# Shaping a nanobody against a ubiquitin-like domain

The site on this target, a ubiquitin-like domain-containing protein from Percomorphaceae, posed a mixed chemical problem. Its strands and loops placed nonpolar side chains, which favor burial, beside charged groups and exposed backbone, which need water or a polar partner.

Target sequence: MGKIYQVVVHGLRGEKMVVDLCNTDEQFKNMTVLQLKEKIGERLPETTGEDALRLIFTDKMLDGNDGLLSVYGIQHMSVIHMVVKVPGGLTA

Starting nanobody: QVQLVESGGGLVQAGGSLRLSCAASGITSSIDNIGWYRQAPGKERELVAGIIIYDGFTYYADSVKGRFTISRDNAKNTVYLQMNSLKPEDTAVYYCAASVYGETLKGYWGQGTQVTVSS

Predicted structure:
Amino acid sequence: MGKIYQVVVHGLRGEKMVVDLCNTDEQFKNMTVLQLKEKIGERLPETTGEDALRLIFTDKMLDGNDGLLSVYGIQHMSVIHMVVKVPGGLTA
Amino acid sequence: QVQLVESGGGLVQAGGSLRLSCAASGITSSIDNIGWYRQAPGKERELVAGIIIYDGFTYYADSVKGRFTISRDNAKNTVYLQMNSLKPEDTAVYYCAASVYGETLKGYWGQGTQVTVSS
Repeated sequence: MGKIYQVVVHGLRGEKMVVDLCNTDEQFKNMTVLQLKEKIGERLPETTGEDALRLIFTDKMLDGNDGLLSVYGIQHMSVIHMVVKVPGGLTA
Repeated sequence: QVQLVESGGGLVQAGGSLRLSCAASGITSSIDNIGWYRQAPGKERELVAGIIIYDGFTYYADSVKGRFTISRDNAKNTVYLQMNSLKPEDTAVYYCAASVYGETLKGYWGQGTQVTVSS
């Protein structure tokens, strides 16, 4: 029986979604923030791309796409907060 | 529609403090996330701090952690940024910005308030 690594993603309105990441320790050790964003993006409407996501784990923003999840301390069933970046800049 | 108005900017010596306010008006019940951004001359606009309205979860850029605190009034129409231990590199125009449910392609931005930190 393979081990499955998952995280729980919290949306802006209290939505919770369990996202499957991978099924080996080696895959998880090498998983990056970009790959996490891609997995989350598979569960979102097509108009929300991974470059529009800001992910937060505990008090850490996951801003470096090449950063490893394990280095941030993310584990199986860790809770990730997801916000969509505010687009634009001069409209008000 | 949502309108955002910042206030509280000014000139302050390094080591000092300022408190910025962001007053929201219009259809504010649809705001999901509100945050503070800043833009220094010649640099790109960067996130400083944000708050998720639903549960009050706050998040910060590494450069301001431990020095800045974002908070929200219980009335839910005003968000604050308390800036302590200010440094010259915090000098920027500070913007309040909000995302609205169902409008992922549209952001609401205030006019900005200047913060200048002298050495």

All structures were predicted, and each substitution's effect was inferred from the computed interface rather than measured. Each step modified the working design, the best one so far. Numbering is sequential along each chain, and residues belong to the nanobody unless labelled as the target's.

## CDR3 and the target's loops

The E103->G/L105->I variant was predicted to improve binding and became the working design. In CDR3, L105 had only grazed target P87, whereas isoleucine packed against target V84 and P87. Position 103 had no stable contact either way. Y37 and S99 gained packing on target V86, while S30 lost its hydrogen bond to target R13, and D32 lost its salt bridge there and its packing on target L12. Isoleucine's branching may have suited the nonpolar patch, but neither substitution was tested alone.

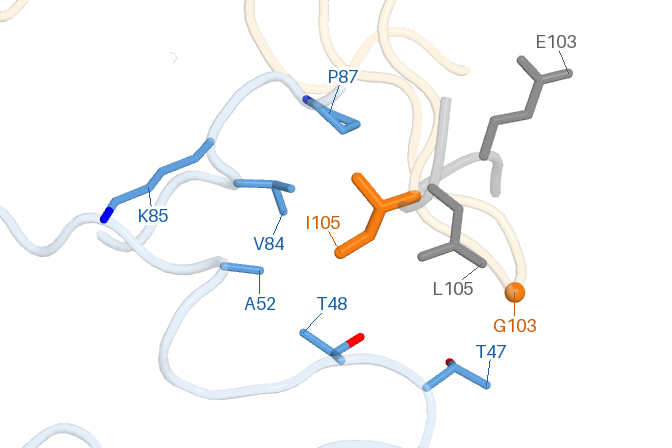
L105->I and E103->G near target V84 and P87, with old side chains gray, new ones orange and target residues blue. Here and below, any dashes link polar atoms that lie close in one sampled model; only those that persist from model to model count as bonds in the text.

Following Y101->H/Y108->G, the modelled complex was far less stable. These CDR3 tyrosines had respectively packed on target L12 and brushed target V86. The variant could not be placed reliably, so lost aromatic surface was only a possible cause.

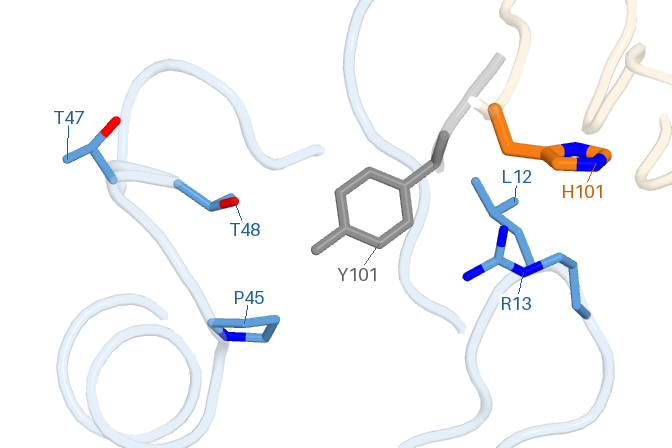
Y101->H near target L12, R13 and T48.

For S99->E, the predicted call was worse. This CDR3 position traded packing on target V86 for target V84, and I52 lost target H81, although D32 regained its salt bridge. A carboxylate among valines probably cost too much to strip of water.

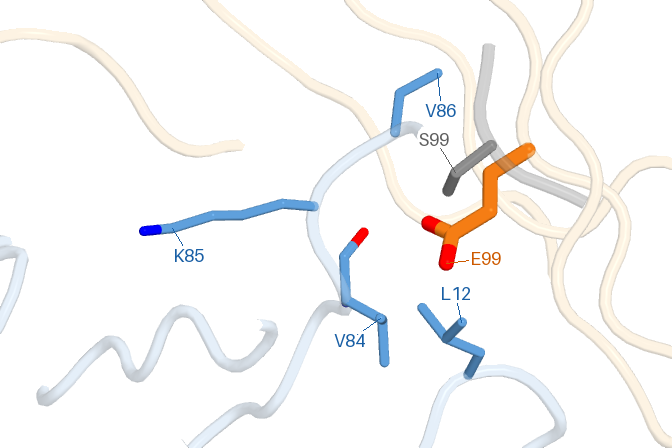
S99->E near target V84, K85 and V86.

## The target's strands and the flanks of CDR3

As I read the prediction, Y59->A/G102->R was a large loss for binding. In CDR2, Y59 had spanned target strand residues I56 and V83, while alanine reached only the former. Position 102 in CDR3 made no lasting contact before or after. Losing the ring was a plausible cause, though the added charge could also have mattered.

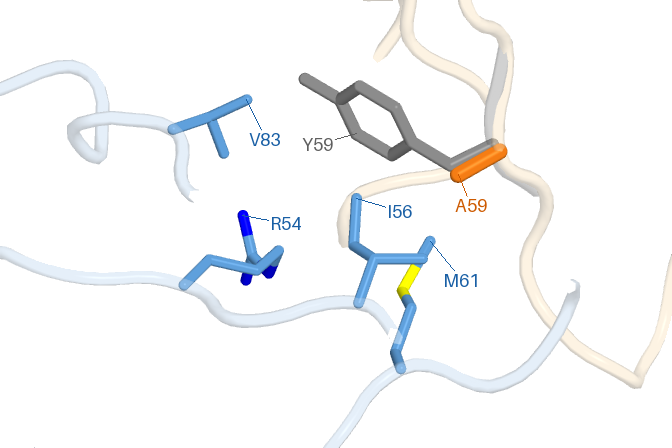
Y59->A near target I56 and V83.

What K106->R did to predicted binding was essentially nothing, so lysine stayed. Both positively charged side chains merely skimmed target P87 from CDR3.

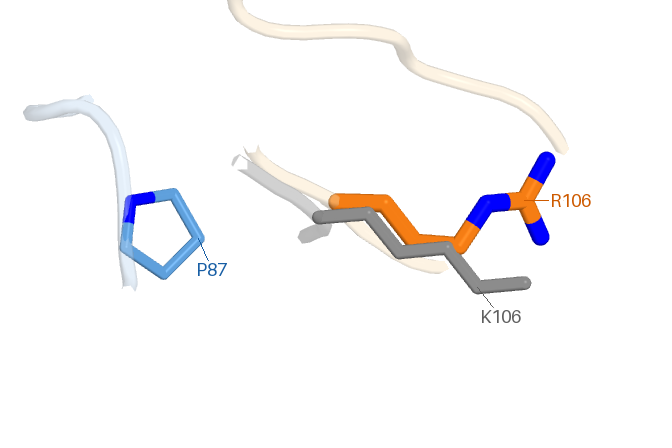
K106->R beside target P87.

Following S99->E/G103->E/I105->L, the computed complex was less stable. Packing by positions 99 and 105 on the target's V84–P87 stretch gave way to glancing contacts, E103 found no steady partner, and Y37 lost target V86. The return of D32's salt bridge did not compensate.

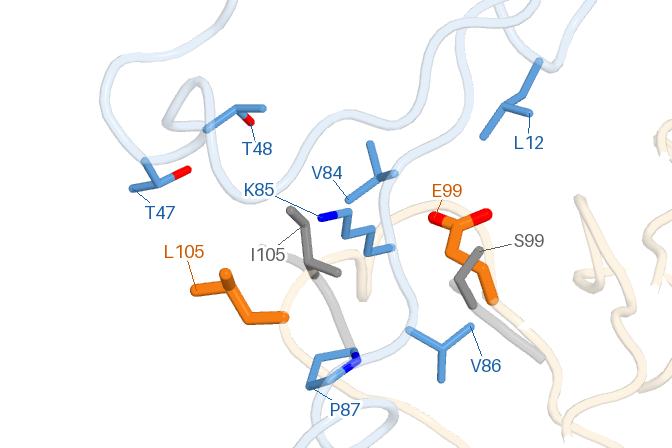
I105->L and S99->E near target V84, V86 and P87.

For S99->E/I105->L, the computed call was again worse. Here leucine kept target V84 and P87, while glutamate packed on target V84 and V86 and hydrogen-bonded to the latter's backbone. Y37 again lost target V86. An added hydrogen bond may not repay the cost of burying a charge.

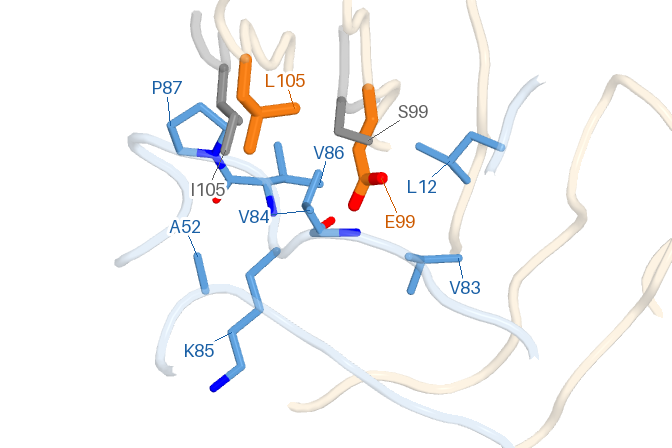
S99->E and I105->L near target V84, V86 and P87.

## CDR2 and the neighboring loops

The way I saw it, Y54->M/Y59->Q was a large predicted loss. Methionine preserved CDR2's packing on target R13 and G14, but glutamine, like alanine earlier, failed to reach target V83. L47 lost target M61 and I52 lost target H81, while R45 gained target L90. This suggested poorer coverage of the strands.

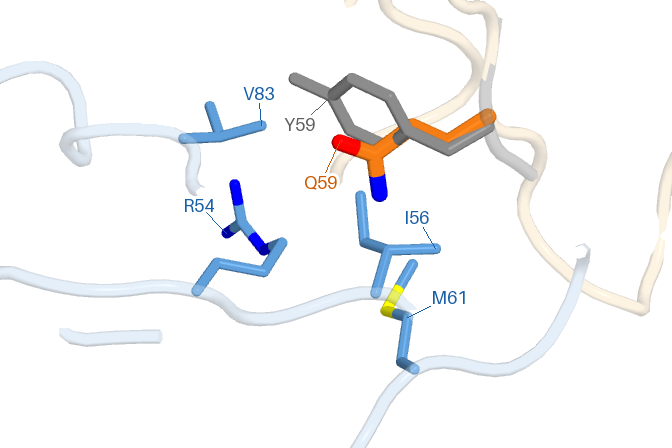
Y59->Q near target I56, M61 and V83.

The Y59->L/G102->L/I105->L variant reduced predicted binding. L59 packed on target I56 and M61 but gave up target V83. L102 brushed target R13, and L105 kept isoleucine's partners. Nonpolar character at 59 seemed insufficient without tyrosine's reach, although the accompanying substitutions clouded that inference.

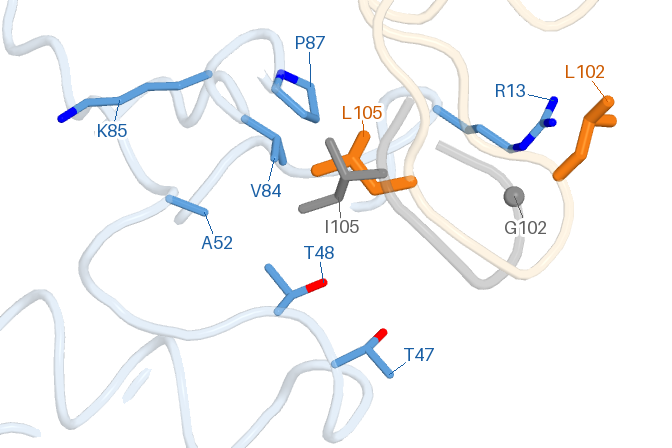
I105->L and G102->L near target R13, V84 and P87.

Following Y54->W, the modelled complex was about equally stable, and tyrosine stayed. The larger ring lay against the same target residues, R13 and G14, without finding a new partner.

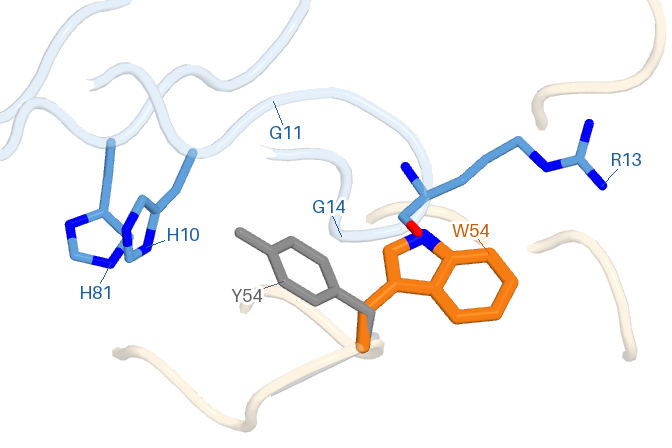
Y54->W near target R13 and G14.

For Y101->K/I105->F, the predicted call was worse. Position 101 moved from target L12 to target R13, bringing like charges together. Phenylalanine kept target V84 but lost target P87, and both Y37 and S99 lost target V86. Charge repulsion or an ill-fitting ring may have outweighed D32's recovered contacts with target L12 and R13.

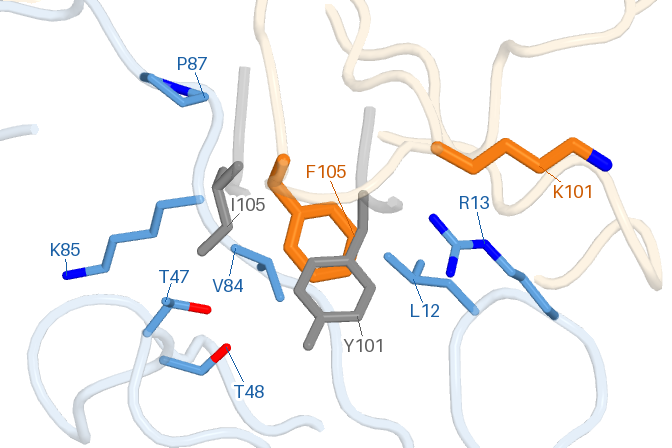
I105->F and Y101->K near target L12, R13, V84 and P87.

To my eye, D32->L/K106->Y was a large loss for computed binding. D32 in CDR1 had lightly touched target L12, R13, V83 and V84, and K106 had grazed target P87. No reliable arrangement emerged for the variant. Removing an acid near the target's arginine may have hurt, but there were no new contacts to check this against.

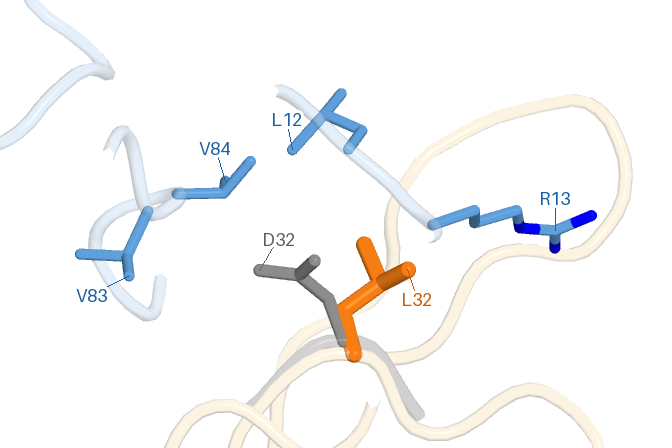
D32->L laid onto the earlier design's pose, near target L12 and R13.

The F57->P/G102->Y/G107->S variant was predicted to reduce binding. In CDR2, proline kept phenylalanine's contact with target H81 but lost target I56. Y102 had no stable partner, and S107, like glycine, only skimmed target V86 and P87. Y59 shifted from target V83 to target D59 and M61, K65 exchanged its hydrogen bond to target D59 for a salt bridge, and S99 lost target V86. Proline's small, rigid ring may have unsettled CDR2.

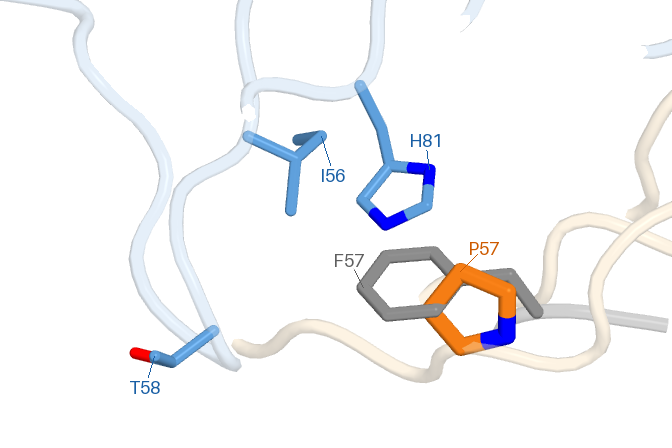
F57->P near target I56, T58 and H81.

## Around target V84 and the interface rim

Following N33->I/S99->A/K106->R, the predicted complex was more stable, and all three substitutions entered the working design. In CDR1, N33 had hydrogen-bonded to the backbone of target V84, whereas isoleucine packed against that residue. A99 only brushed target V84 and V86, and R106 still grazed target P87.

D32 regained target L12 and its salt bridge to target R13, and Y37 gained a hydrogen bond to the backbone of target V86, while I52 lost target H81. Since K106->R alone had been neutral, a better nonpolar match at 33, 99 or both was the likelier explanation.

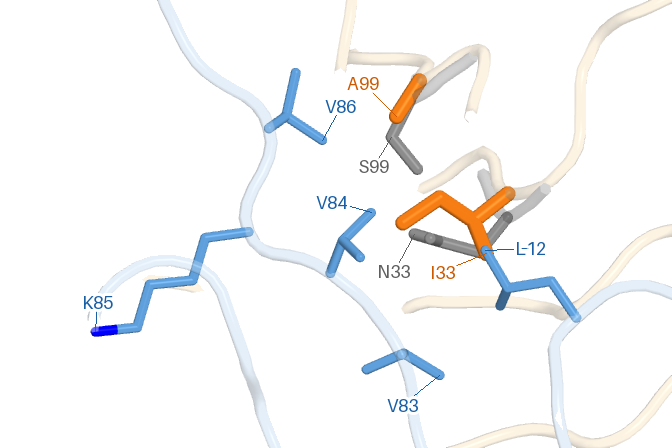
N33->I and S99->A near target L12, V84 and V86.

For I53->M, the computed call was no real difference, so isoleucine stayed. Neither side chain at this CDR2 position steadily engaged the target, and Y59's added packing on target R54 brought no evident benefit.

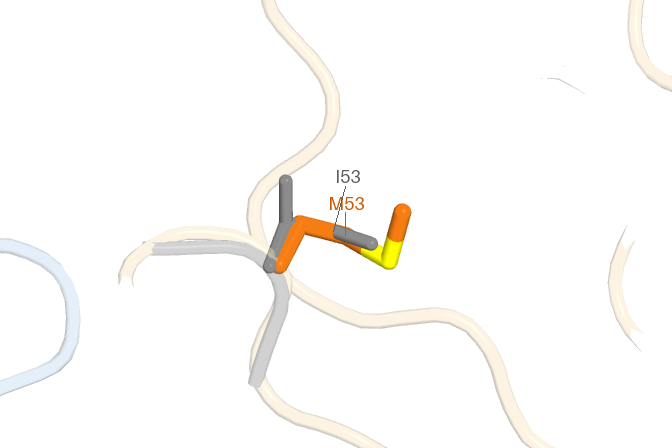
I53->M, with no target residue close enough to draw.

As I read it, G102->D was a predicted gain for binding, and it was kept. Like glycine, aspartate had no steady target contact, but I33 gained packing on target L12 and Y101 on target V84. It may have favored a useful CDR3 shape or complemented the target's positive charges from a distance. Direct contacts did not explain it.

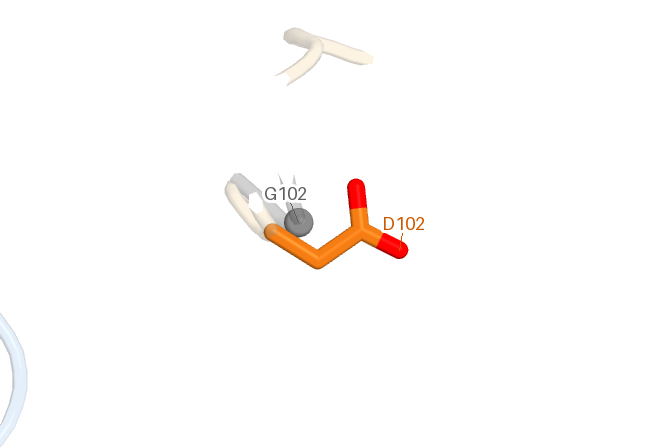
G102->D, with no target residue close enough to draw.

## The interface as a whole

The best design carried N33->I/S99->A/G102->D/E103->G/L105->I/K106->R. It had a confidently modelled interface and was predicted to bind far better than the starting nanobody.

Final sequence: QVQLVESGGGLVQAGGSLRLSCAASGITSSIDIIGWYRQAPGKERELVAGIIIYDGFTYYADSVKGRFTISRDNAKNTVYLQMNSLKPEDTAVYYCAAAVYDGTIRGYWGQGTQVTVSS

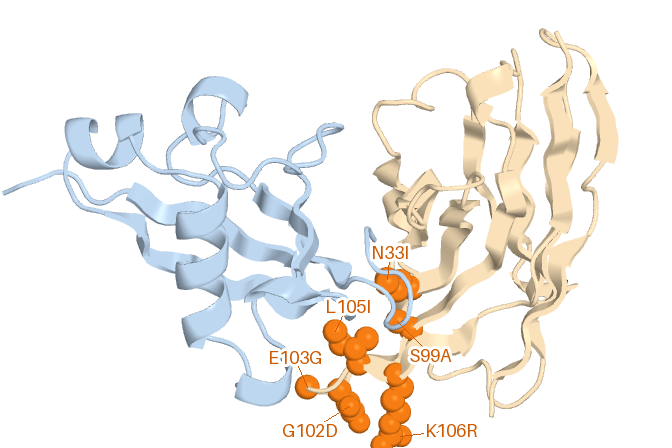
The final complex, with the target pale blue, the nanobody pale orange and side chains that differ from the start as orange spheres.

The predictions favored branched nonpolar side chains at 33 and 105, covering target L12, V84 and P87, with a small, uncharged residue at 99. Framework residues Y37 and W109 combined aromatic packing with hydrogen bonds to the backbone of the target's V86–G89 loop. The preferred designs also kept rings at F57 and Y59 over target I56, H81 and V83, and at Y101 beside target L12. Most of this evidence came from combined substitutions.

Among polar features, the predictions favored D32 opposite target R13 and aspartate at 102, next to a G103 whose backbone hydrogen-bonded to target T47 and T48. Positions 53, 54 and 106 tolerated conservative swaps. The changes to avoid, on these predictions, were glutamate at 99 and, less certainly, a bulky ring at 105, loss of the acid at 32, or replacement of the aromatics at 57, 59 and 101.